The target is large ribosomal subunit protein uL29 from Candidatus Roizmanbacteria.

Target sequence: MRKIINEIKKKSITELENETVNLRNELAKLKLESAVNQVKDTNIIMKKRKELAVVLTILGQKKEIEKINNLNETS

Starting nanobody, numbered sequentially along the chain: QVQLQESGGGLVQAGGSLRLSCTASGRTSSLSSVGWFRQAPGKEREFVATVLVILGATDYADSVKGRFTISRDNAKNTVYLQMNSLKPEDTAVYYCAASYGLGLERPEEADYWGQGTQVTVSS

The predicted pose of the binder on its target:
């Protein structure tokens, strides 16, 4: 399963931040389309929420590591 | 409501190269991943390679790593599989697959499949 997660972790903070924006926009679009198509997109929305959660988790981890590294450089 | 069409298969000598193409049509927005699977005679369909549509992250089966490269052209909704240093063991029907989720490493994760294209590698 999780080899692709390791490849996502290699992306920069900037790249991951851009992806969260893209995923949030996709979710908003899917929610609007679901209202028109009713229930057909429910599984898709759940898959996208899981994707966003994974990216946000990795992004948070990378930002914490960067914060720690910046403290070490200052001290 | 997504259609995947493979092309580029054929007969090639061992050590040769082929490039497979997979073109997506229909409502392709929101696809998260595209990939390739293959099925040799008498075997189950196995993972070959996958690429995330937006982030561009890739993953490969160990048996093809270093020889195969997956890439994408989002403007054409097309994903390519460059297959180099082909071996007779690579002989199979190659299927393009697409998913709305991150994981496309097992066949059950695919939301859409192509019809398949035959690759035959002769010794």
């Amino acid at each position: 399963m999780r080899k692709i997660i390791n490849e996502i972790k290699k992306k920069s903070i900037t790249e991951l931040e851009n992806e969260t924006v893209n995923l949030r926009n996709e979710l908003a679009k899917l929610k609007l389309e679901s209202a028109v198509n009713q229930v057909k997109d429910t599984n898709i929305i759940m898959k996208k929420r899981k994707e966003l959660a994974v990216v946000l988790t990795i992004l948070g981890q990378k930002k914490e590591i960067e914060k720690i590294n910046n403290l070490n450089e200052t001290s | 409501q997504v259609q995947l069409q493979e092309s580029g298969g054929g007969l090639v000598q061992a050590g040769g190269s082929l490039r497979l193409s997979c073109t997506a049509s229909g409502r392709t927005s929101s696809l998260s991943s595209v990939g390739w699977f293959r099925q040799a005679p008498g075997k189950e369909r196995e993972f070959v390679a996958t690429v995330l549509v937006i982030l561009g992250a890739t993953d490969y089966a160990d048996s093809v790593k270093g020889r195969f490269t997956i890439s994408r052209d989002n403007a054409k909704n097309t994903v390519y599989l460059q297959m180099n240093s082909l071996k007779p063991e690579d002989t199979a029907v190659y299927y393009c697959a697409a998913s709305y989720g991150l994981g496309l490493e097992r066949p059950e994760e695919a939301d859409y499949w192509g019809q398949g294209t035959q690759v035959t590698v002769s010794s």

Every structure and outcome here comes from computation, with nothing measured in an assay.

The first design combines L55F and S99V. In the binder's CDR2, Leu55 rests against the target's Ile8, Leu16 and Glu19 and makes a backbone hydrogen bond to Lys11, while Ser99 in CDR3 only grazes the target's Lys47. The predicted verdict is destabilizing for binding, and the starting design remains the current lead. No reliable binding pose emerges. A phenyl ring may be too bulky for position 55, but the two substitutions cannot be separated.

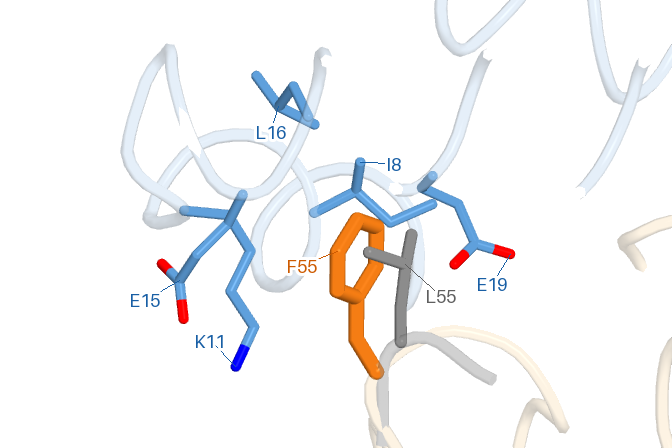
L55F near the target's Ile8, Lys11, Leu16 and Glu19, with the old side chain in gray, the new one in orange and target residues in blue. Each close-up shows one of several predicted models, with close polar atoms joined by dashes; the description keeps to bonds found in a majority of the models.

D111E lengthens a CDR3 aspartate that forms a salt bridge with the target's Lys47. Following this substitution, predicted binding is essentially unaltered, so it is not kept. Glu111 makes no lasting contact. Elsewhere, the binder's Ser30 loses its hydrogen bonds, Ser29 takes up the one to target Glu26, and Arg27 gains a salt bridge with target Asp41. The original bridge appears dispensable, or is offset by these shifts.

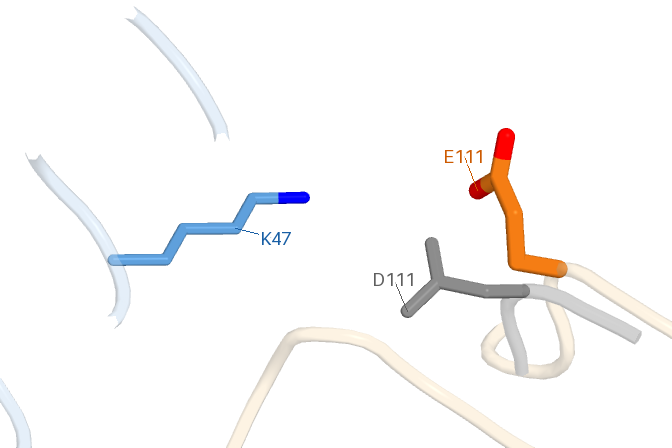
D111E with the target's Lys47.

D59E extends a CDR2 side chain that lies against the target's Lys3. Think of it as a neutral substitution for predicted binding, leaving the current lead in place. Glu59 still meets Lys3 but also approaches the target's negatively charged Glu7, so the extra reach seems to buy nothing.

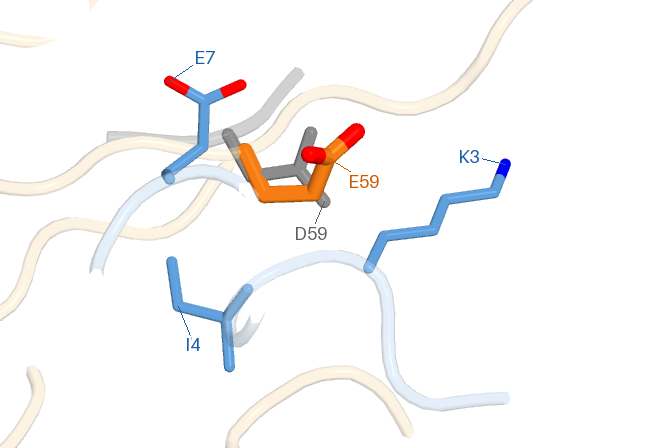
D59E with the target's Lys3, Ile4 and Glu7.

E109D shortens a CDR3 glutamate that only brushes the target's Lys47. In the model, it renders the binder no more or less sticky toward the target and is set aside. Asp109 has no persistent partner, and there was probably little to lose.

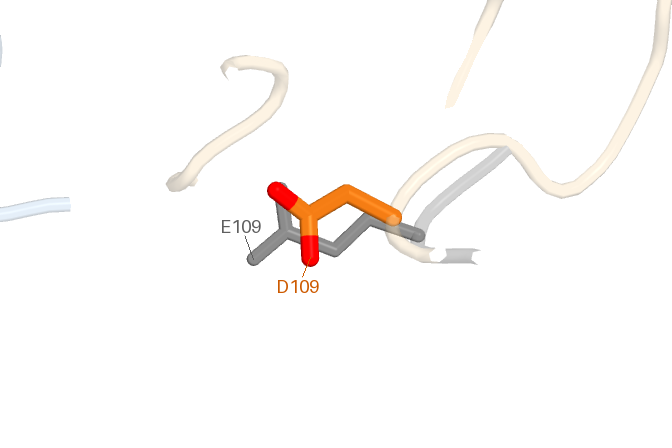
E109D, with no target residue close enough to be drawn.

L55P and Y100E come together, replacing the leucine that lies on the target's Ile8, Leu16 and Glu19 and a CDR3 tyrosine that covers its Ile44 and Lys47. Benchmarked against the current lead, this design ranks far lower for predicted binding and has no dependable pose. Proline restricts the backbone and lacks an amide hydrogen, which could disturb the loop at the target's Lys11, while glutamate offers Ile44 little nonpolar surface. Either or both could be responsible.

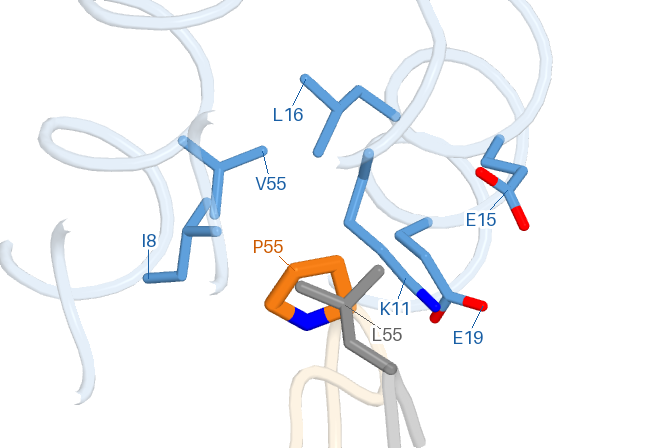
L55P with the target's Ile8, Lys11, Leu16, Glu19 and Val55.

S30A removes a hydroxyl from CDR1, where Ser30 hydrogen-bonds to the target's Glu26, touches its Leu30 and bonds through the backbone to its Lys48. For the binder carrying S30A, predicted association is on par with the current lead, which stays. Ala30 keeps the Leu30 and Lys48 contacts and loses only the bond to Glu26. That bond likely contributes little, as is common for polar groups that water can satisfy equally well.

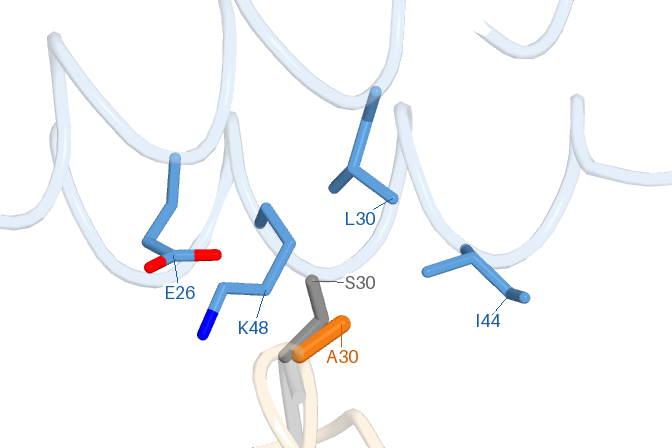
S30A with the target's Glu26, Leu30, Ile44 and Lys48.

The next design pairs S29L with L52G. Ser29 in CDR1 has no consistent contact, whereas Leu52 in CDR2 sits on the target's Ile4 and Ile8. The computed verdict is destabilizing for binding, and the pair is dropped. The model cannot place the binder with confidence. Glycine strips away a hydrophobic contact and loosens the backbone, a plausible cause, though this design alone cannot assign blame.

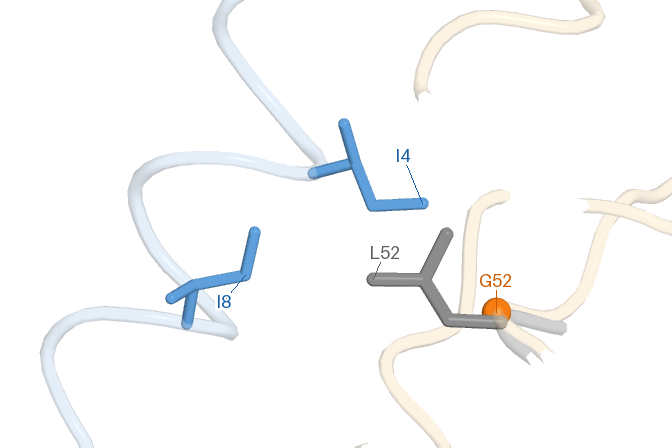
L52G with the target's Ile4 and Ile8.

S29L is then made alone, at the same largely unengaged serine. Following it, modelled binding is about unchanged, and the current lead stands. Leu29 merely skims the target's Glu26 and Lys29. Its harmlessness points to L52G as the source of the preceding loss, and so to the value of covering Ile4 and Ile8.

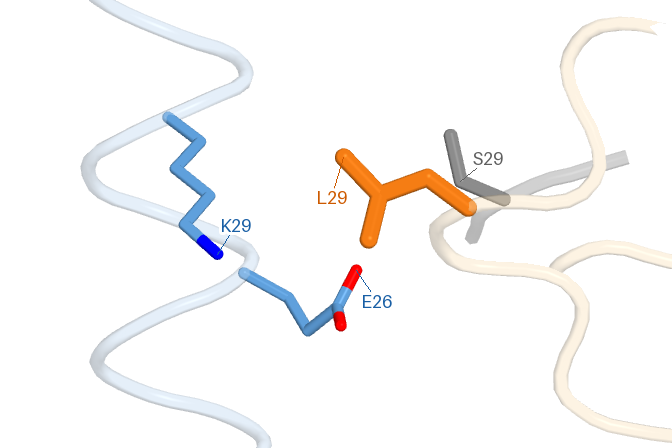
S29L with the target's Glu26 and Lys29.

A57H puts an imidazole ring in place of a CDR2 methyl group that rests on the target's Glu7. Think of it as a large downgrade to predicted binding. No trustworthy pose is found, and the design is discarded. Alanine probably lets the loop lie close to the target helix, leaving too little room for histidine.

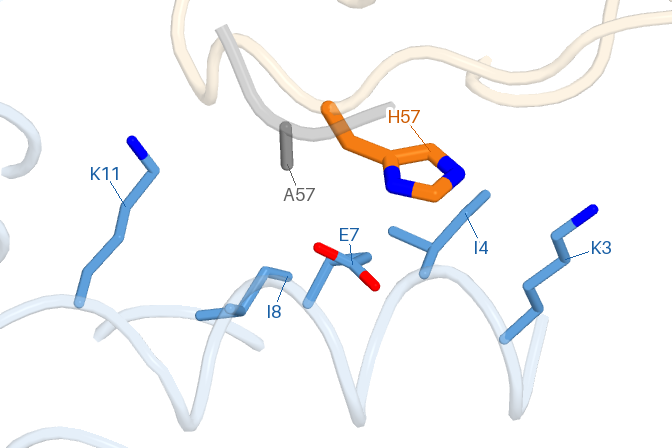
A57H with the target's Lys3, Ile4, Glu7, Ile8 and Lys11.

T58I changes the neighboring threonine, which makes only glancing contact with the target's Ile4 and Glu7. It leaves the binder's expected grip about the same and is not adopted. Ile58 is just as peripheral, so its added hydrophobicity probably goes unused. Nearby, the binder's Ala57 reaches target Ile8, and its Asp59 and Tyr60 form polar contacts with target Lys3, without a net benefit.

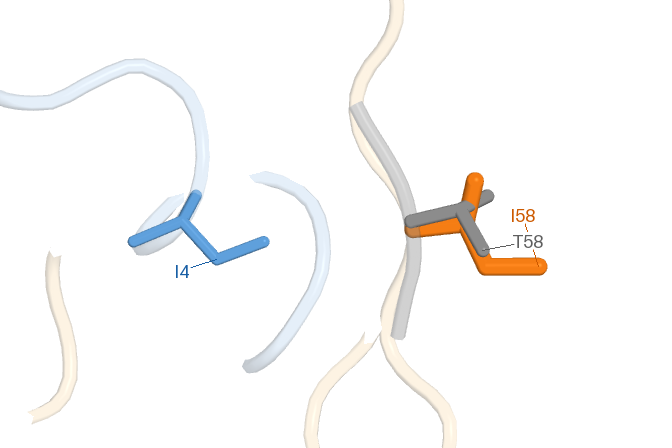
T58I with the target's Ile4.

L55H replaces, on its own, the leucine that contacts the target's Ile8, Leu16 and Glu19. Against the current lead, it ranks lower for predicted binding and is not retained. Its pose is uncertain. This result ties a loss to position 55 itself and, together with the design containing Phe55, suggests that the site suits an aliphatic side chain better than a flat ring.

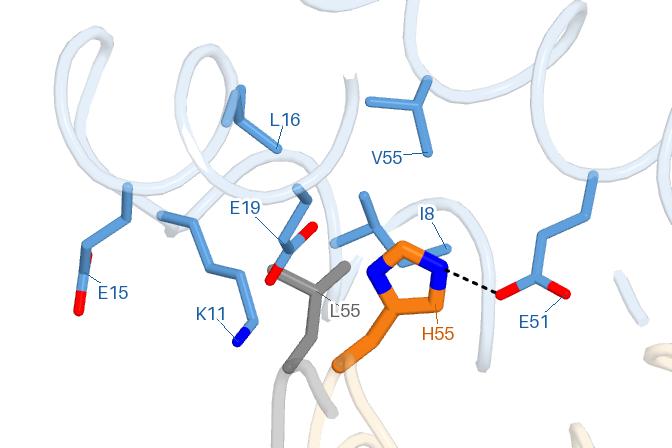
L55H with the target's Ile8, Lys11, Leu16, Glu19, Glu51 and Val55.

G101F adds a large side chain in CDR3, where glycine scarcely reaches the target's Lys47. For this binder, predicted association is level with the current lead, and Gly101 stays. Phe101 spreads across the target's Met1, Lys47, Lys50 and Glu51. That surface is mostly charged and flexible, which may be why more contact brings no advantage.

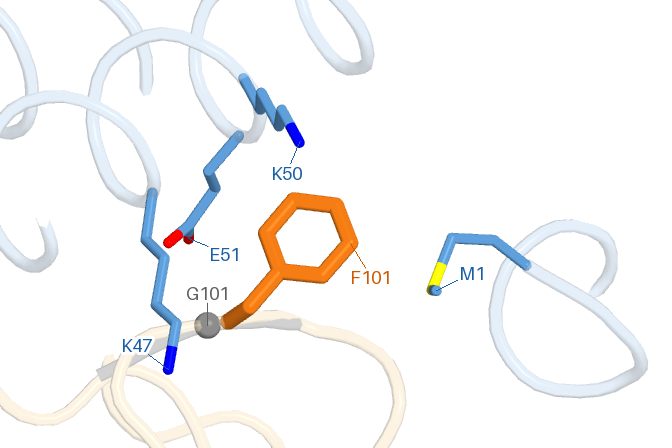
G101F with the target's Met1, Lys47, Lys50 and Glu51.

S99G removes the CDR3 serine side chain at the fringe of the target's Lys47. The predicted verdict is neutral for binding, so the current lead is unchanged. Gly99 makes no regular contact, suggesting that the serine adds little to the interface.

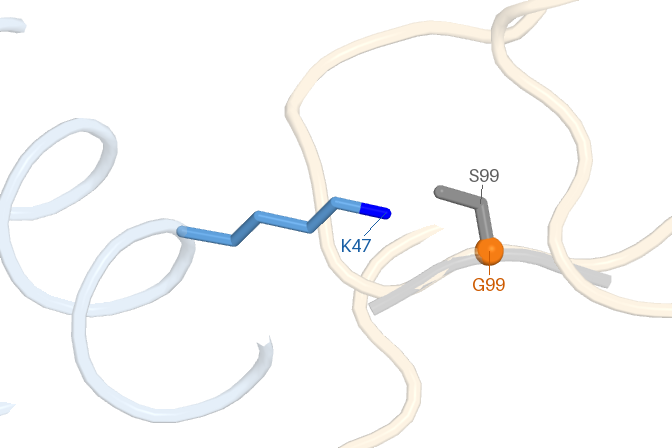
S99G with the target's Lys47.

S32R replaces a CDR1 serine that hydrogen-bonds to the target's Lys48 and Glu51. Following this substitution, predicted binding is sharply reduced, and Ser32 is kept. The model settles on no convincing pose. Although acidic target residues are nearby, arginine is probably too long for a site that serine bridges at short range, and it could also repel Lys48.

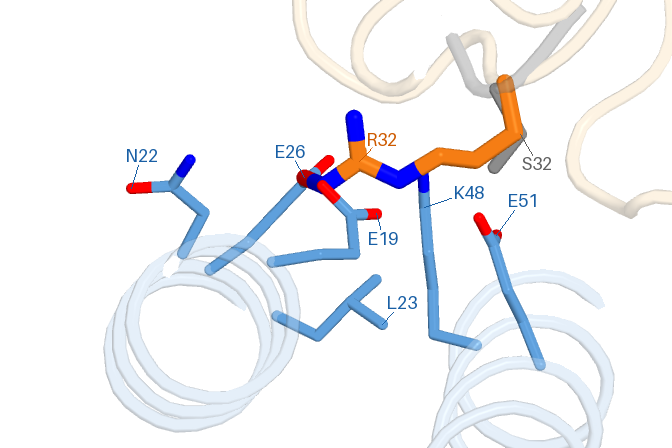
S32R with the target's Glu19, Asn22, Leu23, Glu26, Lys48 and Glu51.

I54V and L55V trim adjacent CDR2 residues. Ile54 lies against the target's Glu19, and Leu55 against its Ile8, Leu16 and Glu19, with the backbone bond to Lys11. Think of the pair as an upgrade to predicted binding, and it becomes the current lead. Val54 now meets the target's Asn22 and Leu23, while Val55 sits on Ile8 and Lys11 and preserves the backbone bond.

The binder's Ala57 also reaches target Ile8, and its Arg27 gains a salt bridge with Asp41. Hydrogen bonding to target Lys48 passes from the binder's Ser30 and Ser32 to its Leu31 backbone, and Ser30 lets go of Glu26. Smaller aliphatic side chains may let the loop seat more snugly, but neither valine can be credited alone.

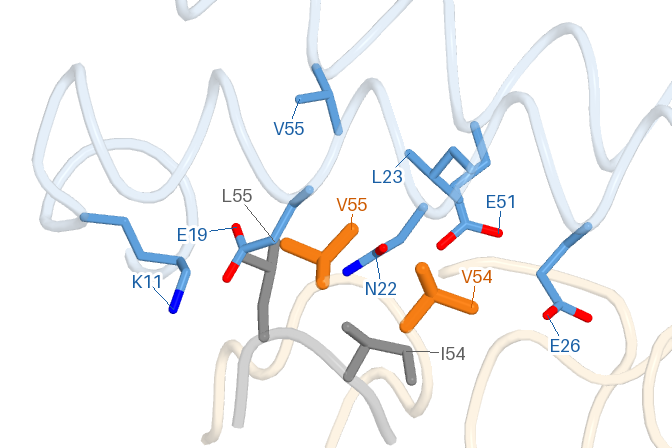
I54V and L55V with the target's Lys11, Glu19, Asn22, Leu23, Glu26, Glu51 and Val55.

A57P is made on this double-valine design, in which Ala57 touches both Glu7 and Ile8 of the target. It renders the binder much less sticky in the prediction, with no credible pose, and is left behind. Proline's ring may crowd the helix or distort CDR2. With histidine also costly, this position seems to need a small residue with an ordinary backbone.

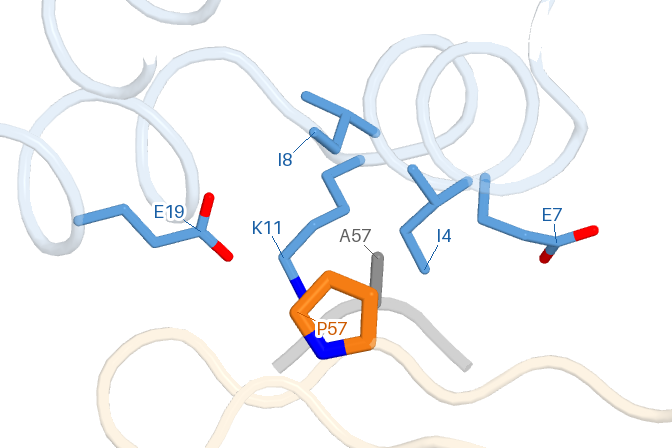
A57P with the target's Ile4, Glu7, Ile8, Lys11 and Glu19.

S30V alters a CDR1 serine that now only lightly touches the target's Leu30, Ile44 and Lys48. Benchmarked against the current lead, it ranks about equally for predicted binding and is not carried forward. Val30 leans on Ile44, a sensible hydrophobic pairing that is apparently too minor to matter. As with alanine, the position looks tolerant.

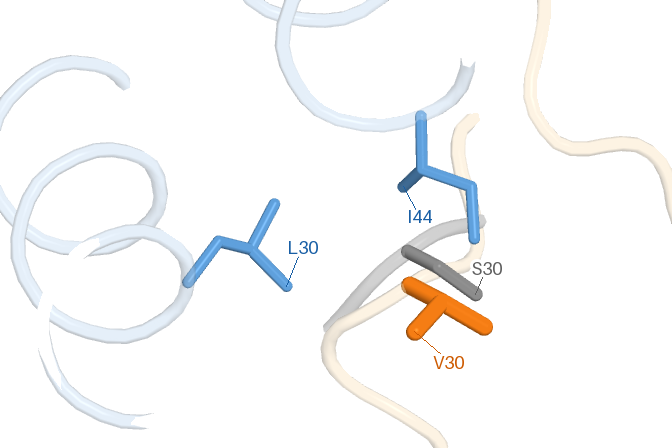
S30V with the target's Leu30 and Ile44.

Y100R replaces the CDR3 tyrosine, which in the current lead rests on the target's Ile44. For the binder carrying Y100R, association is predicted to be favored, and this design takes over as the current lead. Arg100 lies near the target's Lys47, a pairing of positive charges that would normally be unfavorable. The contacts do not explain the gain.

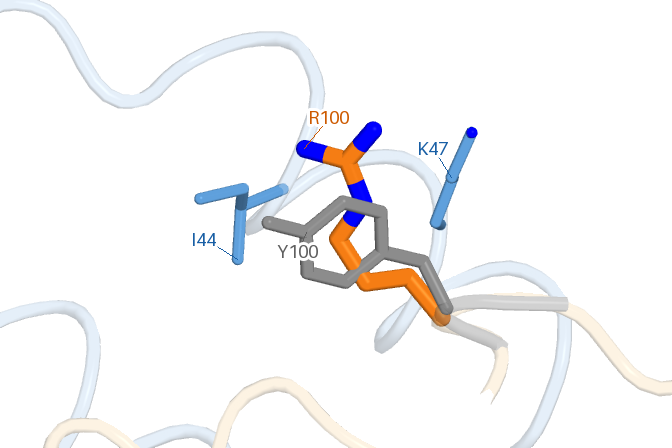
Y100R with the target's Ile44 and Lys47.

G103Y adds an aromatic side chain at a CDR3 glycine with no stable target contact. The predicted verdict is stabilizing for binding, making this the current lead. Tyr103 lies across the target's Arg2, Ile4 and Ile5. The ring probably helps by covering the isoleucines, extending the hydrophobic contact that the binder's Leu52 makes with Ile4 and Ile8.

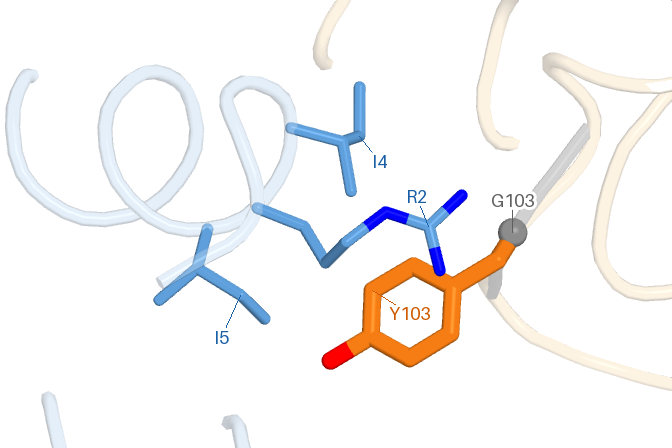
G103Y with the target's Arg2, Ile4 and Ile5.

The best design overall carries I54V, L55V, Y100R and G103Y. It ranks far above the start for predicted binding, and its interface is modelled with confidence.

Final sequence: QVQLQESGGGLVQAGGSLRLSCTASGRTSSLSSVGWFRQAPGKEREFVATVLVVVGATDYADSVKGRFTISRDNAKNTVYLQMNSLKPEDTAVYYCAASRGLYLERPEEADYWGQGTQVTVSS

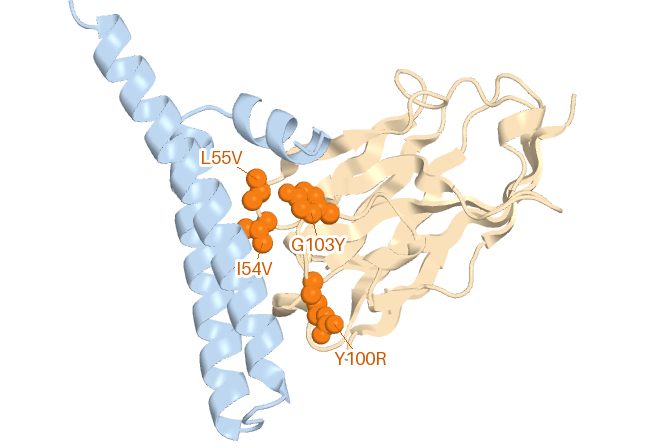
The whole final complex, with the target in pale blue, the binder in pale orange and the side chains that differ from the start as orange spheres.

Against this target, the predictions favor covering the hydrophobic face formed by Ile4, Ile5 and Ile8. The binder does so with leucine at 52, a tyrosine ring at 103 and alanine at 57. They also favor compact aliphatic residues at 54 and 55, where valines meet the target's Asn22, Leu23, Ile8 and Lys11 while keeping the backbone bond to Lys11. A small hydrogen-bonding residue at binder position 32 suits the target's Glu51. Arginine is preferred to tyrosine at 100, where it lies on the target's Ile44 in the final model, although the reason remains unclear.

Salt bridges surround these contacts, from the binder's Arg27 to target Glu33 and Asp41, from Asp62 to Lys3, and from Glu105 and Glu109 to Arg2, but their individual worth is untested. The substitutions made singly at binder positions 29, 30, 58, 59, 99, 101, 109 and 111 barely move predicted binding. The predictions argue against histidine or proline at 57, arginine at 32 and histidine at 55. On the weaker evidence of paired substitutions, they also discourage glycine at 52, phenylalanine or proline at 55, and possibly valine at 99 or glutamate at 100. They reward added bulk where it reaches uncovered hydrophobic surface, and small side chains where the binder already lies close to the target.